# Exploring an antibody interface with acylphosphatase

An arginine projects from the middle of a helix in acylphosphatase from Actinomycetes, with a phenylalanine one turn away and a glycine-containing loop nearby. This surface is the target for an antibody Fv.

Target sequence: MRAAEATITGRVQGVGYRFAAVRRARELGLRGWVRNARDGTVRALIIGDDSAVAQMLDWCSSGPPAALVANVHAVERHPSDYADVTDFDLLP

Starting antibody: VH: QVQLQQWGAGLLKPSETLSLTCAVYGGSFTRDFWSWIRQPPGKGLEWIGEIDNSGDSNYNPSLKSRVTMSVDTSKNQFSLKVSSVTAADTAVYFCARLRYTYVYLDVWGKGTTVTVSS VL: QSVLTQPPSASGTPGQRVSISCSGSSSNIGSFSVWWYQQLPGTAPKLLIFNNNKRPSGVPDRFSGSKSGTSASLAISGLRSEDEADYYCAADDFSLIATVFGTGTKVTVL

Structure prediction before any mutation:
């Protein structure tokens, strides 16, 4: 069980990134959320099996076809801090 | 309770741009997501795309080159444009709410019939 | 090409049980929950089942859904004349990054 908080930079807003991210994360059985930040980045909380989290972070570096991802910066979190996060939510 | 009211021009000539608008009443426009779906006469449902209040969108790959969706958050409205229409774009067009929990379409507009003439 | 396949029609007499299949793949039903819509003639679709087997408020319990592998099924028990409609399954698809609908099933009450 692993939790990561990712900041995705580049041309990542306005390109369908969050819609694609939700679909990939739910496919992998992950919990968390994805949102746009005011600084133009996409932010995500990614919680689940270690290999599924790694696959999701790898996907984040590519994103959907319209995205141009410059960087994915991930910070490790403690999964126990997010026991009440049960789904993977698409946030505004 | 969320209600959707949709409008736009129903009769177009080939090569024109289809333009439809959907107004959202009684809901959380900024928390939910919005979608357009169409149904050609006597045929099934075809998903067109989805959009949020920031204008972030995702389109059906088969229509992507001709489709643009937009939002006007000051009016709680979202819109669809389909460029270079042909007879194949003749359909009833529906707007719908996409719930962020479970991600499903739960509230639909009544539909707008669009006919592309010859 | 349709991604989710349904039989084009199904029929029954009042009181019978009718089942409608929805066949997909690992990229859609195999990975995501299934929704079902009822469309009465001349109307917008109405959500009937979400998250595979859950009913929204106001949908009778004679409608039920299930999912197994890459297939889903809608069952209508106690068939009534007002159930005569078109029925569509739906799911997300991770390869298309899109929502996909089934081909539709016309239910006729005999």
């Amino acid at each position: 069980m692993r939790a990561a908080e990712a900041t995705i930079t580049g041309r990542v807003q306005g390109v369908g990134y969050r819609f694609a991210a939700v679909r990939r994360a739910r496919e992998l059985g992950l919990r968390g959320w994805v949102r746009n930040a005011r600084d133009g980045t996409v932010r995500a909380l990614i919680i689940g099996d270690d290999s599924a989290v790694a696959q999701m972070l790898d996907w984040c570096s590519s994103g959907p076809p319209a995205a141009l991802v410059a960087n994915v910066h991930a910070v490790e979190r403690h999964p126990s801090d997010y026991a009440d996060v049960t789904d993977f939510d698409l946030l505004p | 309770q969320v209600q959707l009211q949709q409008w736009g021009a129903g009769l177009l000539k080939p090569s024109e741009t289809l333009s439809l608008t959907c107004a959202v009443y009684g809901g959380s426009f900024t928390r939910d997501f919005w979608s357009w779906i169409r149904q050609p006469p006597g045929k099934g449902l075809e998903w067109i795309g989805e959009i949020d209040n920031s204008g972030d969108s995702n389109y059906n790959p088969s229509l992507k080159s001709r489709v643009t969706m937009s939002v006007d958050t000051s009016k709680n409205q979202f819109s669809l444009k389909v460029s270079s229409v042909t007879a194949a774009d003749t359909a009833v067009y529906f707007c719908a709410r996409l719930r962020y929990t479970y991600v499903y379409l739960d509230v639909w507009g009544k539909g707008t019939t669009v006919t592309v003439s010859s | 090409q349709s991604v989710l396949t349904q039989p084009p029609s199904a029929s029954g007499t009042p009181g019978q049980r009718v089942s409608i299949s929805c066949s997909g793949s690992s990229s859609n039903i195999g990975s995501f929950s299934v929704w079902w819509y009822q469309q009465l003639p001349g109307t917008a679709p109405k959500l009937l089942i979400f998250n595979n087997n859950k009913r929204p408020s106001g949908v009778p319990d004679r409608f039920s859904g299930s999912k197994s592998g890459t297939s889903a099924s809608l069952a209508i028990s106690g068939l009534r004349s007002e159930d005569e409609a078109d029925y569509y399954c739906a799911a997300d698809d991770f390869s298309l990054i899109a929502t996909v609908f089934g081909t539709g099933t016309k239910v006729t009450v005999l």

Every gain, loss or lack of change described here is a computed estimate rather than a measurement, as is every structure. H: and L: mark heavy- and light-chain residues, numbered sequentially along each chain, and target residues have no prefix. Each mutant is built on the running best and compared with it.

## 1. H:Asp52Pro

H:Asp52 lies in CDR-H2, and its contacts are unknown because the starting antibody cannot be placed reliably on the target. Proline is predicted to weaken binding. Placement stays uncertain, so contacts offer no explanation, and the start remains the running best.

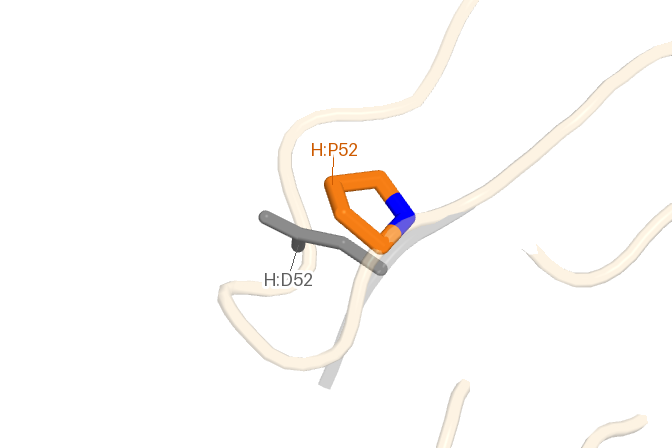
H:Asp52Pro, with the old binder laid onto the new pose, has its old side chain in gray and its new one in orange, while target residues, blue in close-ups, are too distant to draw. Dashes in these pictures mark polar contacts in a single prediction; the text counts only contacts that most of the models share.

## 2. H:Tyr102Arg/H:Val103Glu

These CDR-H3 neighbours likewise have no assignable partners beforehand. Computed binding goes up, and the mutant becomes the running best. In a now credible complex, H:Glu103 lies against Arg26 and forms a salt bridge with it, while H:Arg102 grazes it. Either replacement could be responsible.

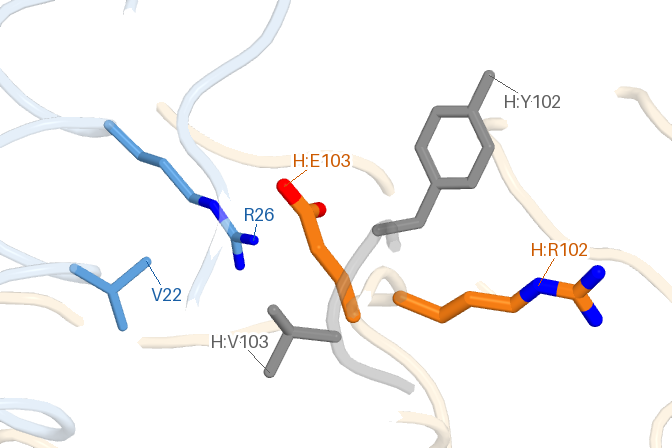
H:Tyr102Arg/H:Val103Glu with target Val22 and Arg26.

## 3. H:Asp56Leu

In CDR-H2, H:Asp56 rests on Gly14, hydrogen-bonds to the Val15 backbone and pairs with the charge of Arg18. Predicted affinity is lower with leucine. The antibody sits differently, and H:Leu56 finds no lasting partner, probably because a hydrocarbon can make neither polar interaction.

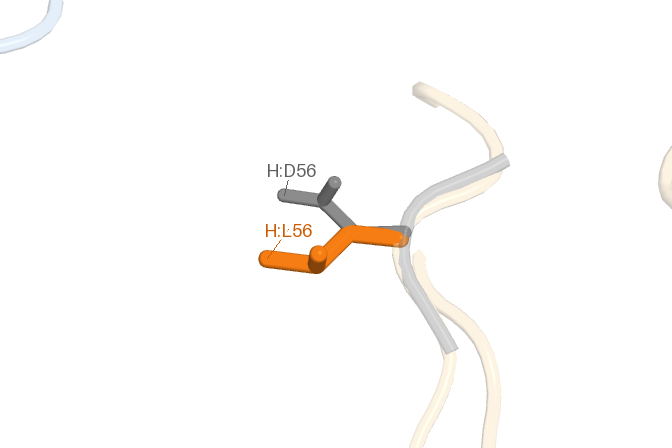
H:Asp56Leu, with the old binder laid onto the new pose and no target residue near enough to draw.

## 4. H:Ser57Thr/L:Ile97Asn

H:Ser57 in CDR-H2 brushes Val15, Gly16 and Phe19, while L:Ile97 in CDR-L3 sits against Ala20. The pair is predicted to impair binding severely, and no dependable arrangement remains. Losing nonpolar cover over Ala20 is a plausible cause, though the two effects are not separated.

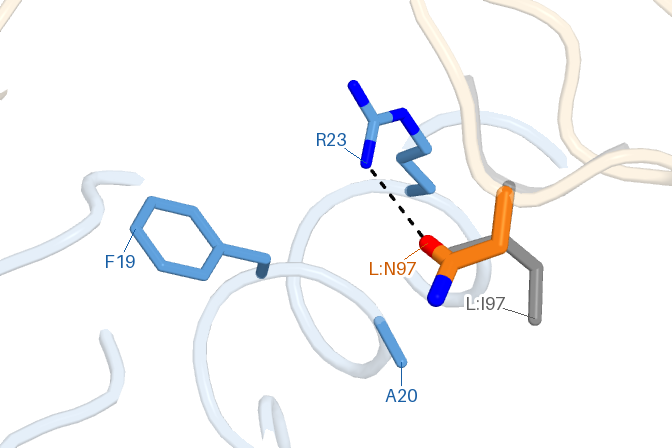
L:Ile97Asn with target Phe19, Ala20 and Arg23.

## 5. L:Thr99Gly

L:Thr99, also in CDR-L3, makes only glancing contact with Arg23. Computed binding goes down sharply, and the complex becomes uncertain. So light a contact hardly explains this; glycine may instead make the loop too flexible.

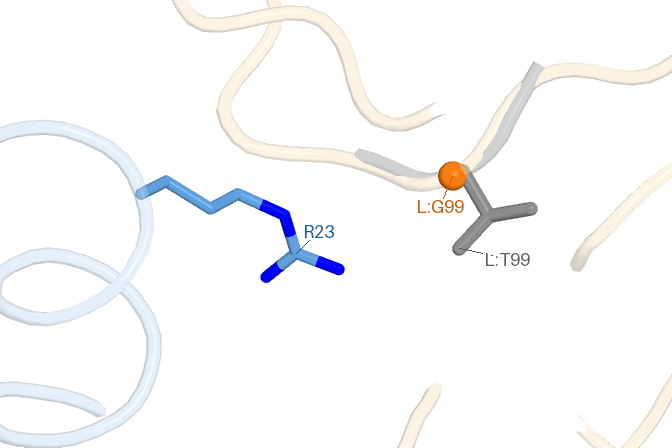
L:Thr99Gly with target Arg23.

## 6. H:Ile51Phe/H:Asp56Ile

H:Ile51 in CDR-H2 just reaches Phe19, and H:Asp56 engages Gly14, Val15 and Arg18. These replacements are predicted to diminish binding, leaving no reliable placement. The result fits a need for the carboxylate at H:56, although the bulkier phenylalanine may contribute.

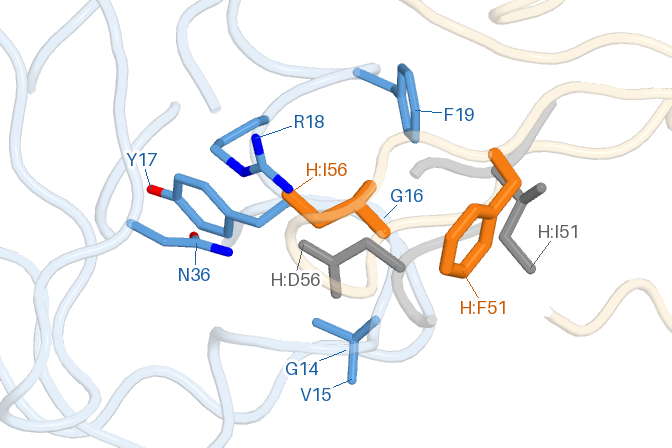
H:Ile51Phe/H:Asp56Ile laid onto the earlier pose, with target Gly14 through Phe19.

## 7. H:Asn58Trp

H:Asn58 in CDR-H2 lies against the Phe19 ring. With tryptophan, predicted affinity is far lower, and no contacts can be assigned. Pairing two aromatic rings can be favorable, but there may be no room for an indole here.

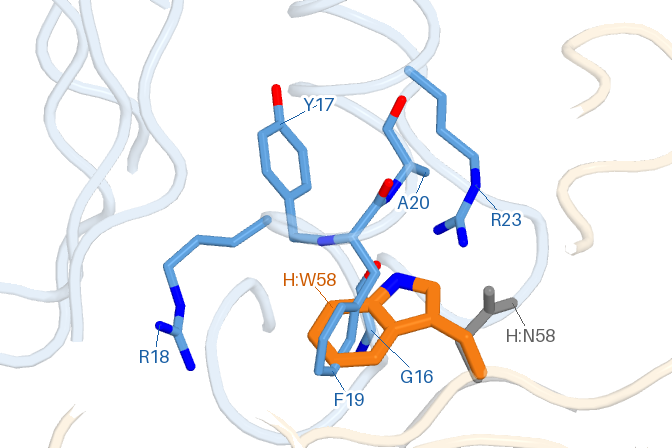
H:Asn58Trp laid onto the earlier pose, with target Gly16 through Ala20 and Arg23.

## 8. L:Phe32Gln

L:Phe32 in CDR-L1 leans on Arg23, Arg26 and Glu27. Glutamine is predicted to strengthen binding and is carried forward. It hydrogen-bonds to the Arg23 backbone, while H:Tyr100 gains contact with Leu91, and H:Glu103 with Val22 and Leu90. A slimmer, polar side chain may suit this charged patch and let CDR-H3 settle closer.

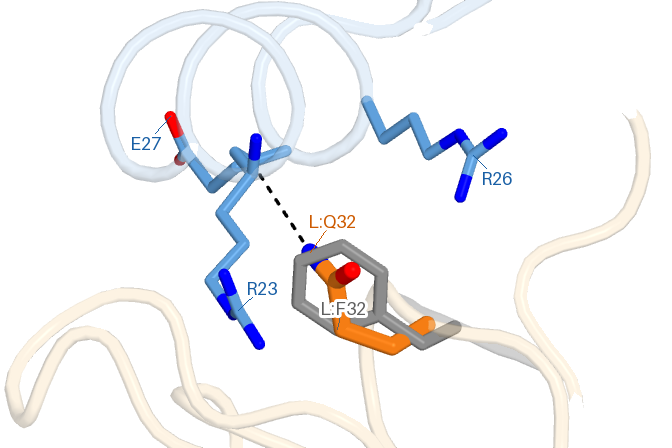
L:Phe32Gln with target Arg23, Arg26 and Glu27.

## 9. L:Phe94Trp

L:Phe94 in CDR-L3 covers Arg23 and Glu27. Tryptophan is predicted to boost binding and joins the running best. It keeps both contacts and adds Arg24, while L:Thr99 gains a hydrogen bond to Arg23. The broader ring probably offers these long side chains more surface.

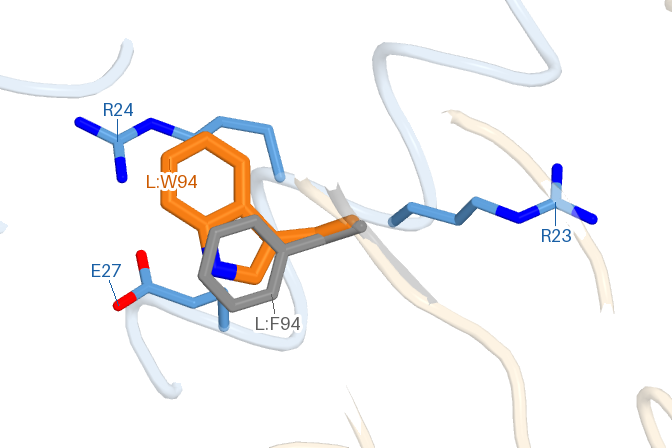
L:Phe94Trp with target Arg23, Arg24 and Glu27.

## 10. H:Glu50Asp

H:Glu50 in CDR-H2 touches Phe19 and forms a salt bridge with Arg23. Computed binding goes down steeply, and the antibody loses its defined position. Aspartate keeps the charge but is one methylene shorter, which suggests that reach matters.

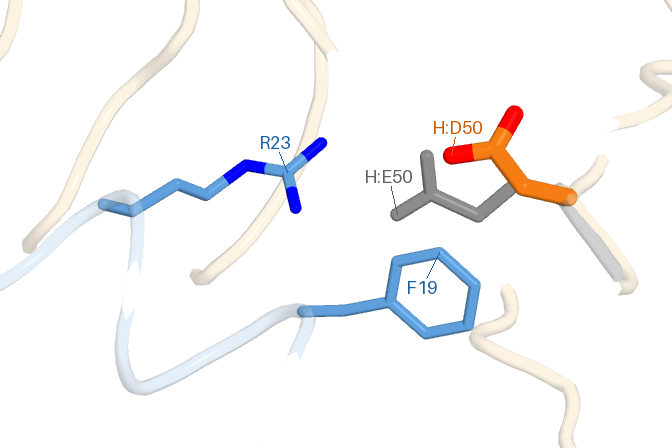
H:Glu50Asp laid onto the earlier pose, with target Phe19 and Arg23.

## 11. H:Asn58Val/L:Trp94Phe

H:Asn58 meets Phe19, and L:Trp94 spans Arg23, Arg24 and Glu27. This mutant is predicted to weaken binding greatly and yields no trustworthy complex. Reverting L:94 gives up an earlier gain, but phenylalanine there previously allowed a defined interface, so the branched valine probably adds to the loss.

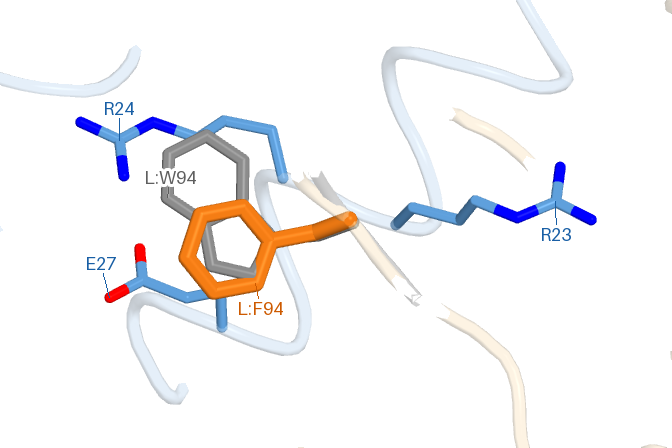
L:Trp94Phe with target Arg23, Arg24 and Glu27.

## 12. H:Arg31Asp/H:Phe33Gln

In CDR-H1, H:Arg31 skims Pro92, while H:Phe33 nestles against Phe19 and Leu90. Predicted affinity is much lower, with the orientation unresolved. Breaking up that hydrophobic cluster is a likely cause, though the charge reversal may also count.

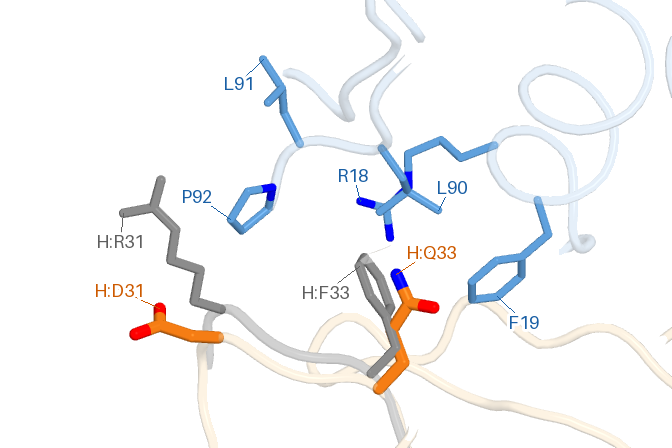
H:Arg31Asp/H:Phe33Gln with target Arg18, Phe19 and Leu90 through Pro92.

## 13. H:Ser57Ile

H:Ser57 now has faint contact with Gly16 and Phe19. Computed binding is essentially unchanged, so serine stays. Isoleucine touches the same residues just as lightly, and H:Asp56 gains a hydrogen bond to the Gly14 backbone. This tolerance of branching points toward L:Ile97Asn as the trouble in mutant 4.

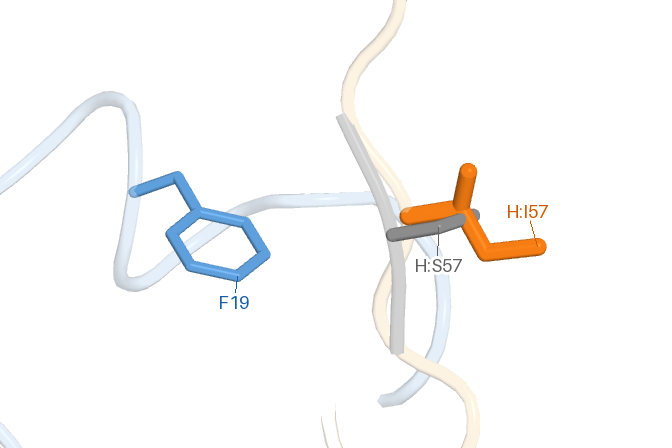
H:Ser57Ile with target Phe19.

## 14. H:Asn53His/H:Glu103Val

H:Asn53 in CDR-H2 has no consistent partner, whereas H:Glu103 holds its salt bridge with Arg26. The combination is predicted to improve binding, and both replacements are kept. H:His53 grazes Pro92, and the restored H:Val103 still lies against Arg26. These contacts do not explain the gain, but the salt bridge appears dispensable, hinting that H:Arg102 matters in mutant 2.

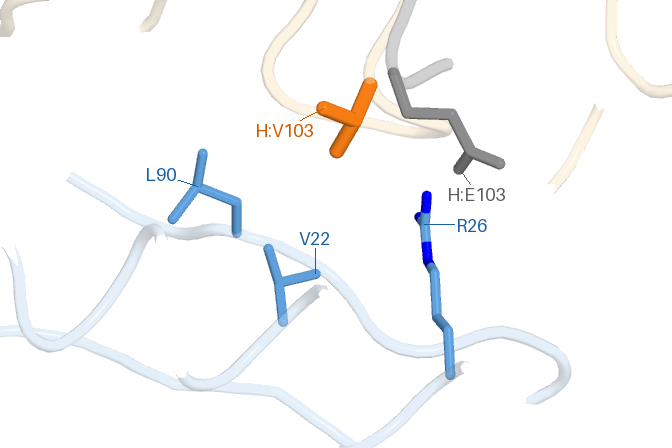
H:Glu103Val with target Val22, Arg26 and Leu90.

## 15. H:Phe33Asn/H:Ser57Asn

H:Phe33 contacts Phe19 and Leu90, and H:Ser57 lightly meets Val15, Gly16 and Phe19. Two asparagines are predicted to diminish binding markedly, with no clear placement. As in mutant 12, an amide displaces the ring, which implicates H:33 without isolating it.

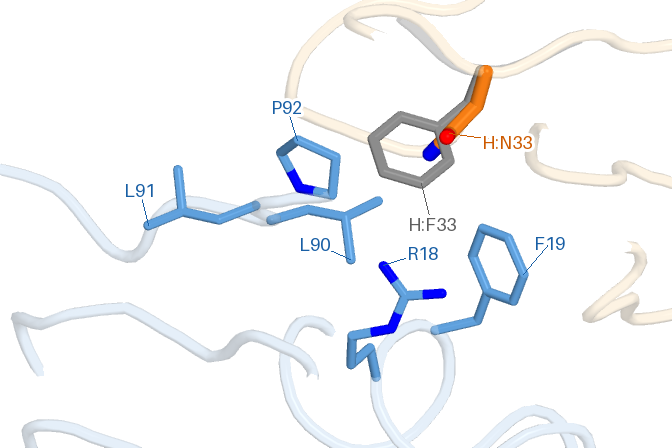
H:Phe33Asn laid onto the earlier pose, with target Arg18, Phe19 and Leu90 through Pro92.

## 16. H:Asp56Asn/L:Asp92Gln

H:Asp56 hydrogen-bonds to the backbone of Gly14, Val15 and Gly16 and pairs with Arg18. L:Asp92 in CDR-L3 rests against Arg23 in another salt bridge. Predicted affinity is far lower, and the new contacts cannot be determined. Amides can hydrogen-bond but carry no charge, so at least one of these charges probably matters.

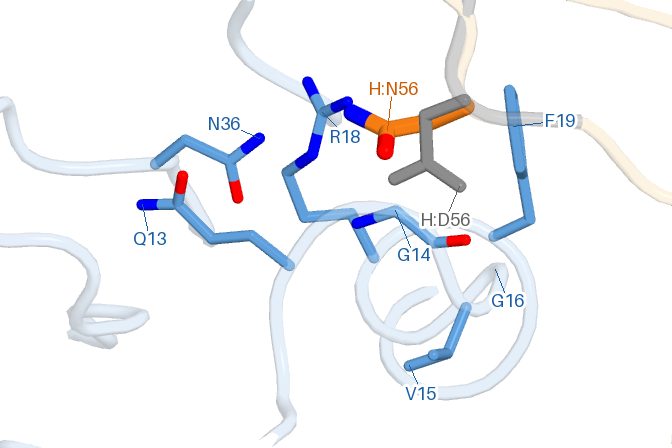
H:Asp56Asn laid onto the earlier pose, with target residues including Gly14, Val15, Gly16 and Arg18.

## What the predictions favor

Mutant 14 is the overall best, with predicted affinity far higher than the start. It carries H:Asn53His/H:Tyr102Arg/L:Phe32Gln/L:Phe94Trp.

Final antibody: VH: QVQLQQWGAGLLKPSETLSLTCAVYGGSFTRDFWSWIRQPPGKGLEWIGEIDHSGDSNYNPSLKSRVTMSVDTSKNQFSLKVSSVTAADTAVYFCARLRYTRVYLDVWGKGTTVTVSS VL: QSVLTQPPSASGTPGQRVSISCSGSSSNIGSQSVWWYQQLPGTAPKLLIFNNNKRPSGVPDRFSGSKSGTSASLAISGLRSEDEADYYCAADDWSLIATVFGTGTKVTVL

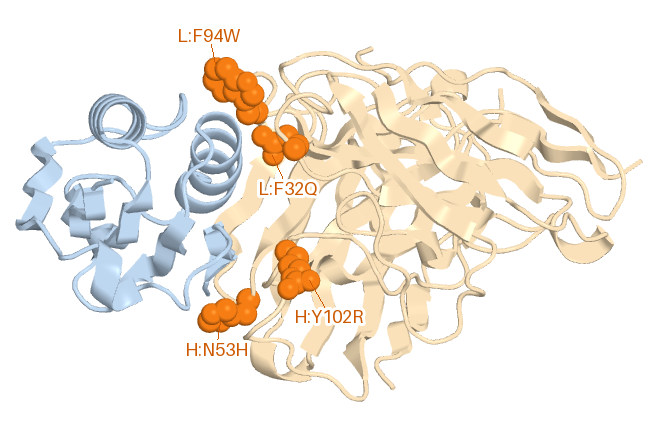
The final complex, with the target pale blue, the binder pale orange and side chains that differ from the start as orange spheres.

The predictions favor acidic side chains around two target arginines. H:Glu50, with its full reach, and L:Asp92 pair with Arg23, which also hydrogen-bonds with L:Gln32, L:Thr99 and the L:Ala98 backbone. H:Asp52 and H:Asp56 pair with Arg18, and the latter also grips the backbone from Gly14 to Gly16.

Around these charges, the models favor an aromatic H:33 against Phe19 and Leu90, a compact asparagine at H:58, a nonpolar L:97 over Ala20, tryptophan at L:94 and glutamine over phenylalanine at L:32. H:57 tolerates isoleucine, and H:103 need not be acidic.

The predictions argue against shortening H:Glu50, removing the charge at H:56, placing a bulky ring at H:58, or putting proline at H:52 or glycine at L:99. Amides at H:33, L:92 and L:97 also look unfavorable, though that evidence comes only from paired replacements.